# Design review: a minibinder for a Neisseriaceae protein-tyrosine-phosphatase

Target, a protein-tyrosine-phosphatase from Neisseriaceae: MSPQPTKILFVCLGNICRSPLAEYLCRSMAQARDLPVETASAGTSGWHDGEGMHCGSLEILDAEGIESQGFVSRRLRNQDFAAHDYLLAMDDDNLAEMERRFGRHPGKMFNITRLLSPRRHSHVPDPWYTGNFRETRDILTACCTALLDRLAAGKPLLPPEKG

Starting binder: GPTPEEPFRANRLETQLYRTLNPRGKKLLMEAYNAAMQGGDPRAAYEIYREMARDPNLTPEQRESIEWLIRYYRAQFQ

A model of the two together, with the target as the first chain:
Amino acid sequence: MSPQPTKILFVCLGNICRSPLAEYLCRSMAQARDLPVETASAGTSGWHDGEGMHCGSLEILDAEGIESQGFVSRRLRNQDFAAHDYLLAMDDDNLAEMERRFGRHPGKMFNITRLLSPRRHSHVPDPWYTGNFRETRDILTACCTALLDRLAAGKPLLPPEKG
Amino acid sequence: GPTPEEPFRANRLETQLYRTLNPRGKKLLMEAYNAAMQGGDPRAAYEIYREMARDPNLTPEQRESIEWLIRYYRAQFQ
């Protein structure tokens, strides 16, 4: 009776600011809605492999009551493509690197902000550079809400008309 | 592409401190981070870390990290 969970990998550059925040926000939101979703995250670089989540993202999760013990930053691996149903990039540079590794798969790998309708953002801002984790959290929350709404409705994540 | 080593080390130390400081220390750390990163005010961050360094209950590892961060932020406005 248990449905197979939808497996989602969130991908950013360093896997310490944006994609870990997305992983934990989405997991918490899915759990609250009793949706069968499993989340993970990875980086396109290995710059922070083995490190913990950035303190700015930890502060956001702490304030929202979301536990993140055990998170360890890691780079994207070849097996990640087959292991997940969707690989969602935080920006177009992340997506380009994923496409270099796995080829183009627009229904499975895409920029997460394409989930917004209208698409008010071209990317999830990198708070490593902006310093603004709340802005990043707000955009990720909107993206994850749209994602989970479509999954709950049994719809594909992106409309077929996107080109 | 490669990035400067010092901001990477600052990130590691601030994340380690966040994970190990008590709630008051976490709040001060984030105030320092936000002053530097959002406010463009490394002097304010420096002053906050100096106040944190006065806590007698810091572990040796926490003290070493805070002392490095004091020097790191001082260098940005001197």
């Amino acid at each position: 009776m248990s449905p197979q969970p939808t497996k989602i990998l969130f991908v950013c550059l360093g896997n310490i600011c944006r994609s870990p925040l997305a992983e934990y926000l989405c997991r918490s939101m899915a759990q609250a809605r009793d949706l069968p979703v499993e989340t993970a995250s990875a980086g396109t670089s290995g710059w922070h492999d083995g490190e913990g989540m950035h303190c700015g993202s930890l502060e956001i999760l702490d304030a929202e009551g979301i536990e993140s013990q055990g998170f360890v930053s890691r780079r994207l691996r070849n097996q990640d493509f087959a292991a997940h149903d969707y690989l969602l990039a935080m920006d177009d540079d992340n997506l380009a690197e994923m496409e270099r590794r796995f080829g183009r798969h627009p229904g499975k790998m895409f920029n997460i902000t394409r989930l917004l309708s209208p698409r008010r953002h071209s990317h999830v801002p990198d708070p490593w550079y902006t310093g603004n984790f709340r802005e990043t959290r707000d955009i990720l929350t909107a993206c994850c809400t749209a994602l989970l709404d479509r999954l709950a409705a049994g719809k594909p994540l992106l409309p077929p008309e996107k080109g | 592409g490669p990035t400067p080593e010092e901001p990477f080390r600052a990130n590691r130390l601030e994340t380690q401190l966040y994970r190990t400081l008590n709630p008051r220390g976490k709040k001060l750390l984030m105030e320092a981070y936000n002053a530097a990163m959002q406010g463009g005010d490394p002097r304010a961050a420096y002053e906050i870390y100096r106040e944190m360094a006065r806590d007698p209950n810091l572990t040796p590892e926490q003290r070493e990290s805070i002392e490095w961060l004091i020097r790191y932020y001082r260098a940005q406005f001197q």

All structures and outcomes here are computed, and none has been measured experimentally.

## 1. T15P, K26Q and L29Y

Carrying T15P, K26Q and L29Y, the modelled complex appears far less stable than the starting design, which is kept. Originally, T15 in the binder's first helix hydrogen-bonds to the backbone of target C55. In the second helix, L29 rests against C55 and K26 grazes target D62. The variant cannot be placed reliably. Proline lacks threonine's hydroxyl and distorts helices, making it a likely culprit, though the other mutations may contribute.

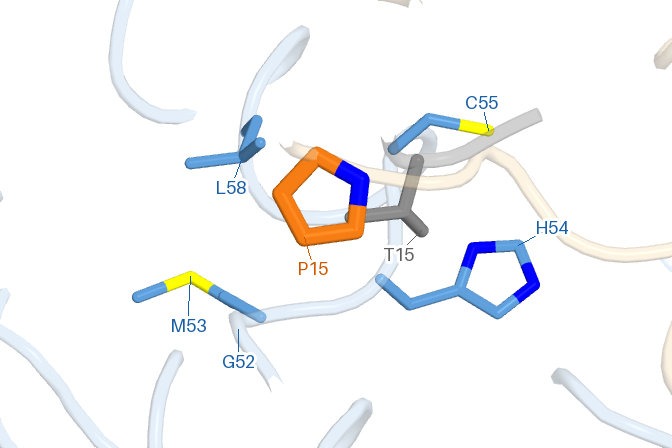
T15P overlaid on the earlier pose near target H54 and C55, with the old side chain gray, the new one orange and target residues blue. Dashes in these pictures mark polar contacts in a single prediction; only those that persist from model to model count as bonds in the text.

## 2. N11E, Y18F and M30I

When N11E, Y18F and M30I are introduced, predicted binding is greatly weakened. Binder N11 normally hydrogen-bonds to target H54 and lies against W128. Binder Y18 covers target C55, L58 and E59 and hydrogen-bonds to D62, while binder M30 meets C55 and E59. No dependable pose emerges. Phenylalanine lacks the hydroxyl for D62, glutamate adds charge and isoleucine is branched and less adaptable than methionine; any of these could matter.

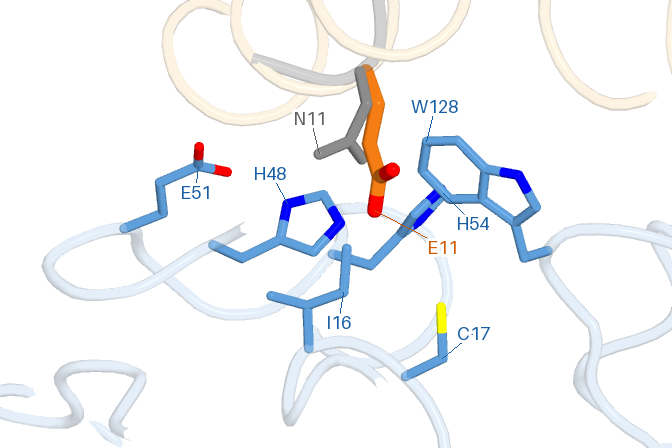
N11E overlaid on the earlier pose near target E51, H54 and W128.

## 3. G1I, Y18E and Q38E

Our calculations indicate that G1I, Y18E and Q38E strongly disfavor complex formation. Binder G1 has no lasting contact, whereas Q38 sits against target G131 and N132 and hydrogen-bonds to the G131 backbone. The variant's position is uncertain. Y18E would replace a broad ring with a negative charge beside target E59 and D62, so repulsion is a plausible, untested explanation.

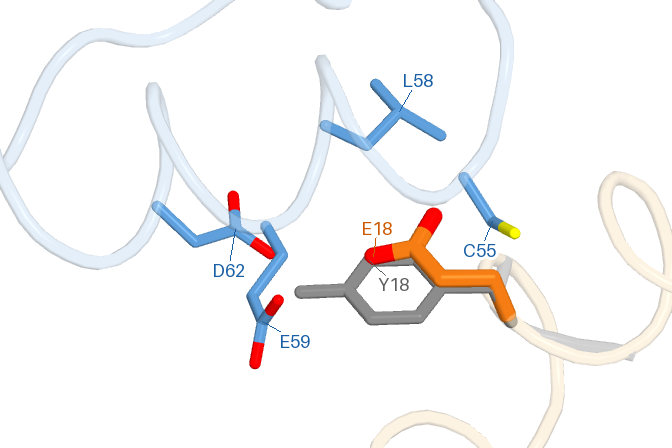
Y18E overlaid on the earlier pose near target C55, L58, E59 and D62.

## 4. M30Y

Modeling suggests that, upon M30Y, the binder loses much of its affinity for the target. The methionine lies against C55 and E59 on a target helix, and with tyrosine no reliable arrangement is found. This mutation stands alone, so the loss belongs to position 30. A flexible, unbranched chain probably fits where a rigid ring cannot, which is also compatible with the trial containing M30I.

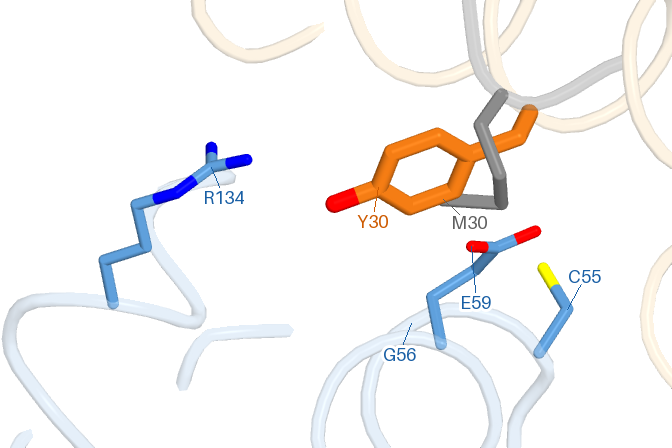
M30Y with target C55, G56, E59 and R134.

## 5. T15S, Y18D and Q38R

With T15S, Y18D and Q38R, the binder may well bind far less avidly, according to the prediction. The original residues hydrogen-bond to target C55, D62 and G131, respectively; their replacements yield no trustworthy pose. Serine retains a hydroxyl, but aspartate gives up the ring and would put another acid near target E59 and D62. That echoes Y18E, again without isolating the cause.

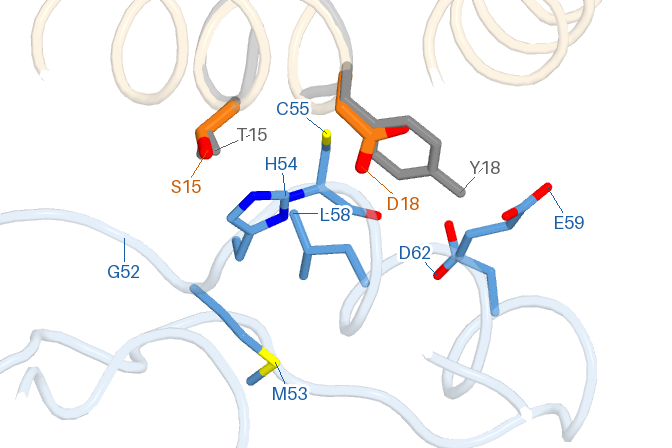
Y18D and T15S overlaid on the earlier pose near target C55, L58, E59 and D62.

## 6. G1I, F8Y and R12Y

Computationally, the binder carrying G1I, F8Y and R12Y binds very unfavorably compared with the starting design. The contacts do not explain this. Binder Y8 meets target W47, H48 and W128 just as F8 does, Y12 replaces R12 against target E51, and I1 stays clear. Binder N11 even adds packing against target H54. Possible costs are a hydroxyl among the target's rings and the loss of positive charge beside E51.

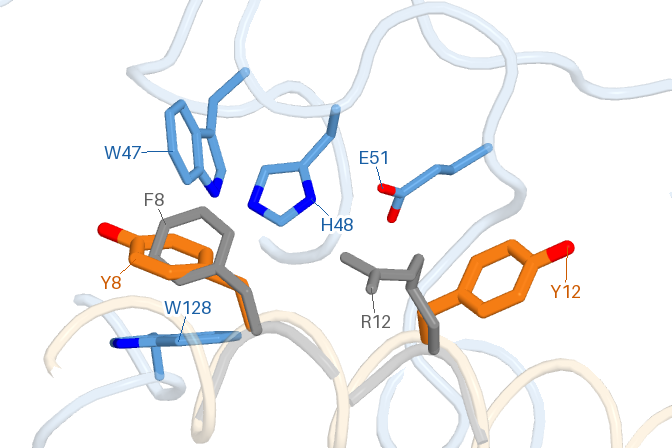
F8Y and R12Y with target W47, H48, E51 and W128.

## 7. Q38R

Carrying Q38R, the modelled complex appears about as stable as the starting design, and the mutation is not adopted. Arginine still lies along target G131 and N132 but lacks glutamine's hydrogen bond to the G131 backbone. That bond therefore seems dispensable. The result also makes Q38R an unlikely main cause of the loss in trial 5.

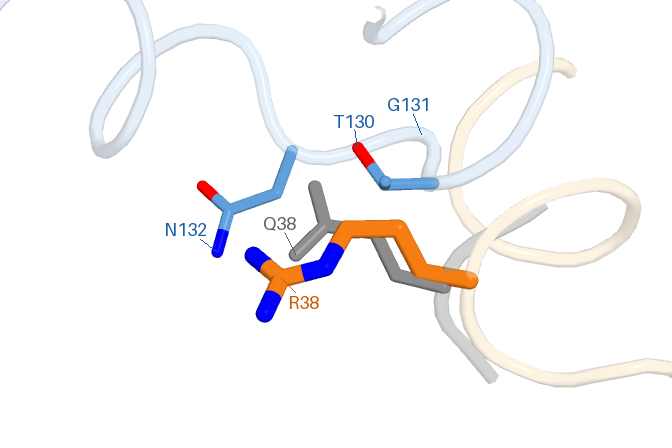
Q38R with target T130, G131 and N132.

## 8. R12E

When R12E is introduced, predicted binding is weakened. Binder R12 reaches target E51, whereas glutamate makes no lasting contact, and binder L29 also loses its packing on target C55. Like charges probably keep the glutamates apart. Together with the R12Y trial, this suggests that position 12 benefits from a positive side chain.

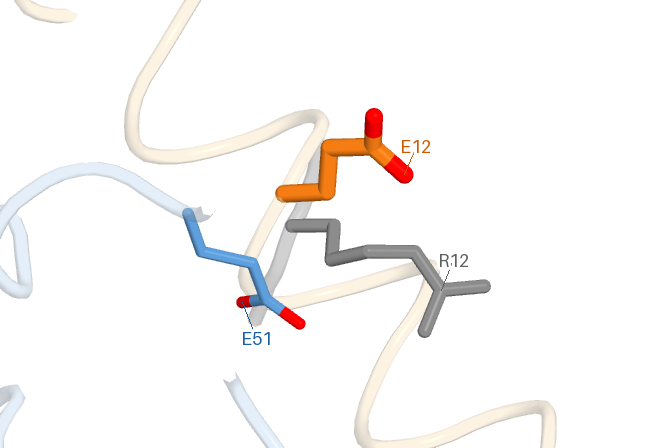
R12E with target E51.

## 9. R12W, Y33L and Q38K

Our calculations indicate that R12W, Y33L and Q38K heavily disfavor complex formation. In the starting design, binder Y33 spans target H54 and F133, with R12 at target E51 and Q38 at the G131 loop. The variant has no well-defined placement. Leucine may be too short to span those rings, and tryptophan removes the charge facing E51, but the effects cannot be separated.

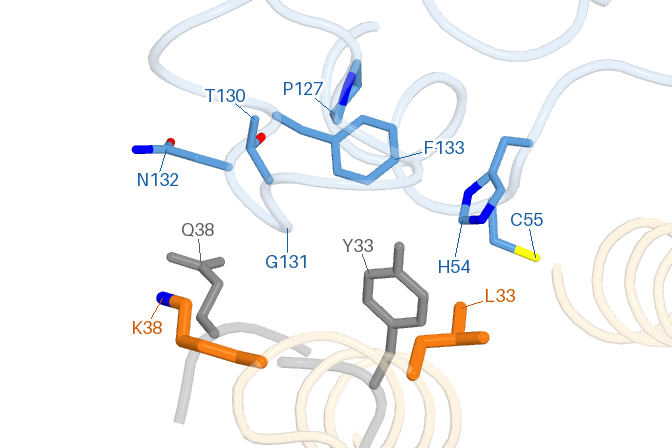
Y33L and Q38K with target H54, G131, N132 and F133.

## 10. E14Q

Modeling suggests that, upon E14Q, the binder gains affinity, and this becomes the best design so far. Both glutamate and glutamine only brush target C55, and binder L29 loses its packing there, so direct contacts do not account for the gain. Removing a negative charge may ease the approach to a target face bearing E51, E59 and D62. The L29 contact appears expendable.

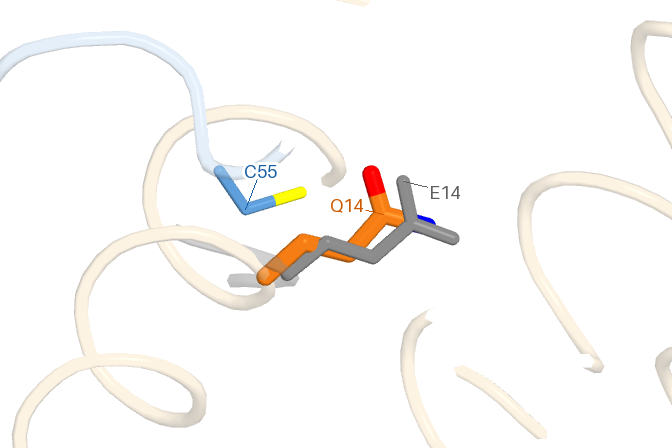
E14Q with target C55.

## 11. F8Q

With F8Q, the binder is predicted to bind far less avidly than the best design so far, so E14Q continues alone. Glutamine still touches target W47 and H48 but loses phenylalanine's contact with W128. Binder T15 also loses its hydrogen bond to the target C55 backbone. A flat, nonpolar ring seems to suit this aromatic cluster and may steady the rest of the binder's first helix.

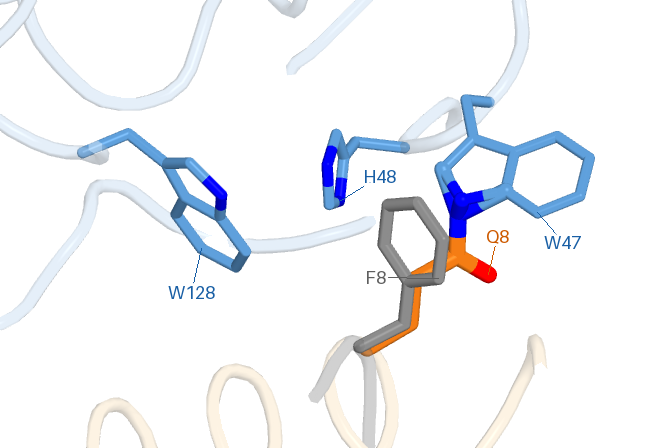
F8Q with target W47, H48 and W128.

## 12. F8I, T15D and N34H

Computationally, the binder carrying F8I, T15D and N34H binds much less favorably than the best design so far. Isoleucine keeps target W128 but loses W47 and H48. Binder T15 here touches target G52 and hydrogen-bonds to the M53 and C55 backbones; aspartate keeps the C55 bond, drops the others and leans on H54.

Binder position 34 goes from grazing target G131 to hydrogen-bonding with E59, and binder N11 switches its hydrogen bond from target E51 to H54. These new bonds do not rescue the variant. Incomplete coverage of the aromatic cluster may contribute, as with F8Q.

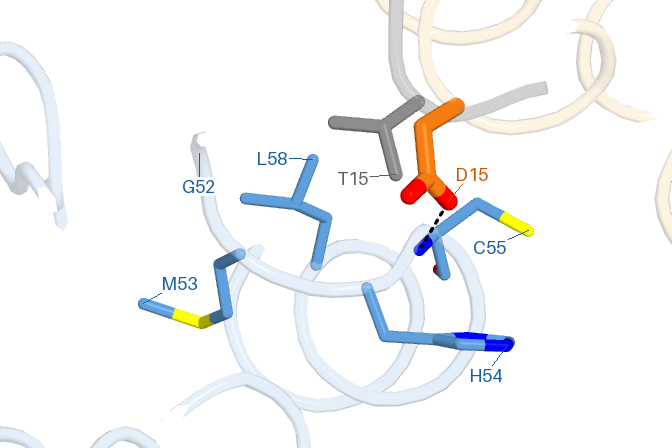
T15D with target G52, M53, H54 and C55.

## 13. P7F, G25Q and Q38R

Carrying P7F, G25Q and Q38R, the modelled complex appears far more stable than the best design so far, and all three are carried forward. Binder F7 packs against target W128, which proline only skims. Position 25 stays out of contact. R38 gives up the hydrogen bond to target G131 but lies along both G131 and N132.

Binder N11 and T15 now pack against target H54, and N11 hydrogen-bonds to it instead of E51. Hydrogen bonds from binder T15 to target M53 and from binder Y33 to target H54 disappear.

Since Q38R alone is neutral in the starting design, the extra ring on W128 is an attractive explanation. However, replacing glycine may also stabilize the second helix, and no variant separates these effects.

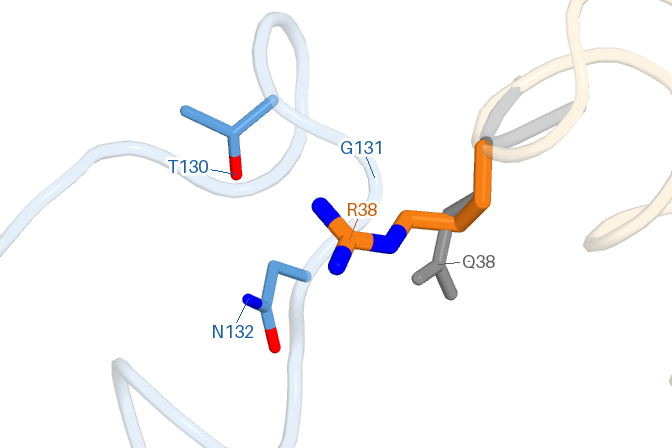
Q38R with target T130, G131 and N132.

## 14. Y33P

When Y33P is introduced into the best design so far, predicted binding is severely weakened. Tyrosine bridges target H54 and F133, while the proline variant finds no convincing pose. Proline both removes the ring and probably disrupts the binder's second helix, so this trial cannot show which matters more.

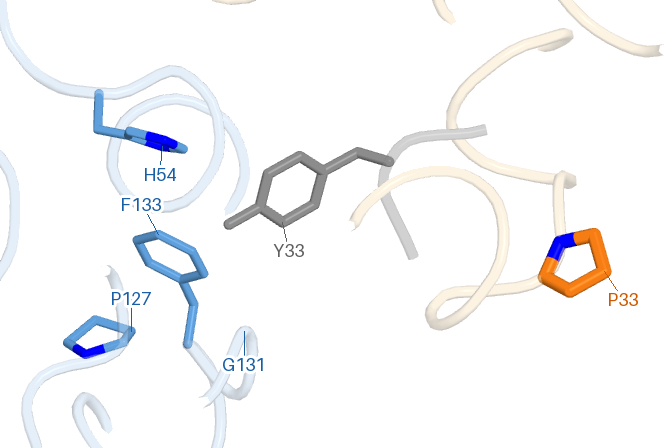
Y33P overlaid on the earlier pose near target H54, P127, G131 and F133.

## 15. Q14E, Y18K and R38K

Our calculations indicate that Q14E, Y18K and R38K strongly disfavor complex formation, and none is kept. Beforehand, binder Q14 brushes target C55, Y18 covers C55, L58 and E59 while bonding to D62, and R38 lies along G131 and N132. Afterwards, the binder cannot be positioned with confidence. Q14E reverses an earlier gain. Lysine at 18 could complement the target's acids but lacks the ring, hinting that charge alone is insufficient.

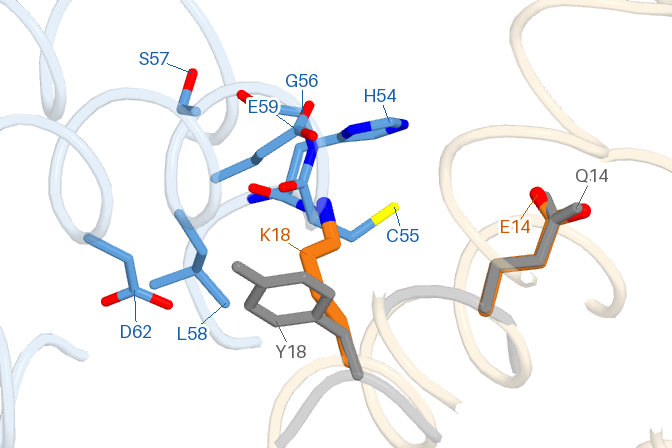
Y18K and Q14E overlaid on the earlier pose near target C55, L58, E59 and D62.

## The resulting design

The best design overall comes from trial 13 and carries P7F, E14Q, G25Q and Q38R. It is predicted to bind far better than the start, with a confidently modelled interface.

Final binder: GPTPEEFFRANRLQTQLYRTLNPRQKKLLMEAYNAAMRGGDPRAAYEIYREMARDPNLTPEQRESIEWLIRYYRAQFQ

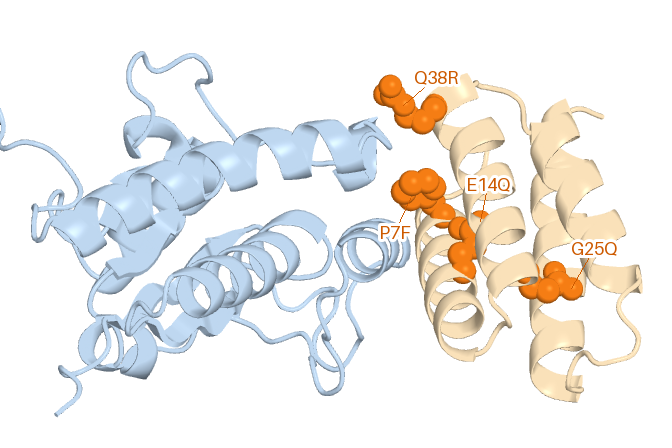
The final complex, with the target pale blue, the binder pale orange and the side chains that differ from the start as orange spheres.

## What the predictions favor

At the target's aromatic cluster, the predictions favor phenylalanine at binder position 8, spanning W47, H48 and W128, with F7 also against W128. Binder R12 supplies a positive charge, forming a salt bridge with target E51 in the final model.

Centrally, they favor keeping the binder's small polar N11 and T15, hydrogen-bonded to target H54 and the C55 backbone. Binder Y18 offers a ring for the target helix and a hydroxyl for D62. Evidence for these three comes only from combined mutations. On the binder's second helix, flexible M30 suits target C55 and E59, and aromatic Y33 suits H54 and F133. Binder M37 and R38 cover the target's G131 loop, where position 38 accepts glutamine or arginine.

The predictions argue against negative charge at binder positions 12 and 14, and probably 18. They also discourage proline within the contacting stretches of helix, a bulky ring at 30 and smaller side chains at 8.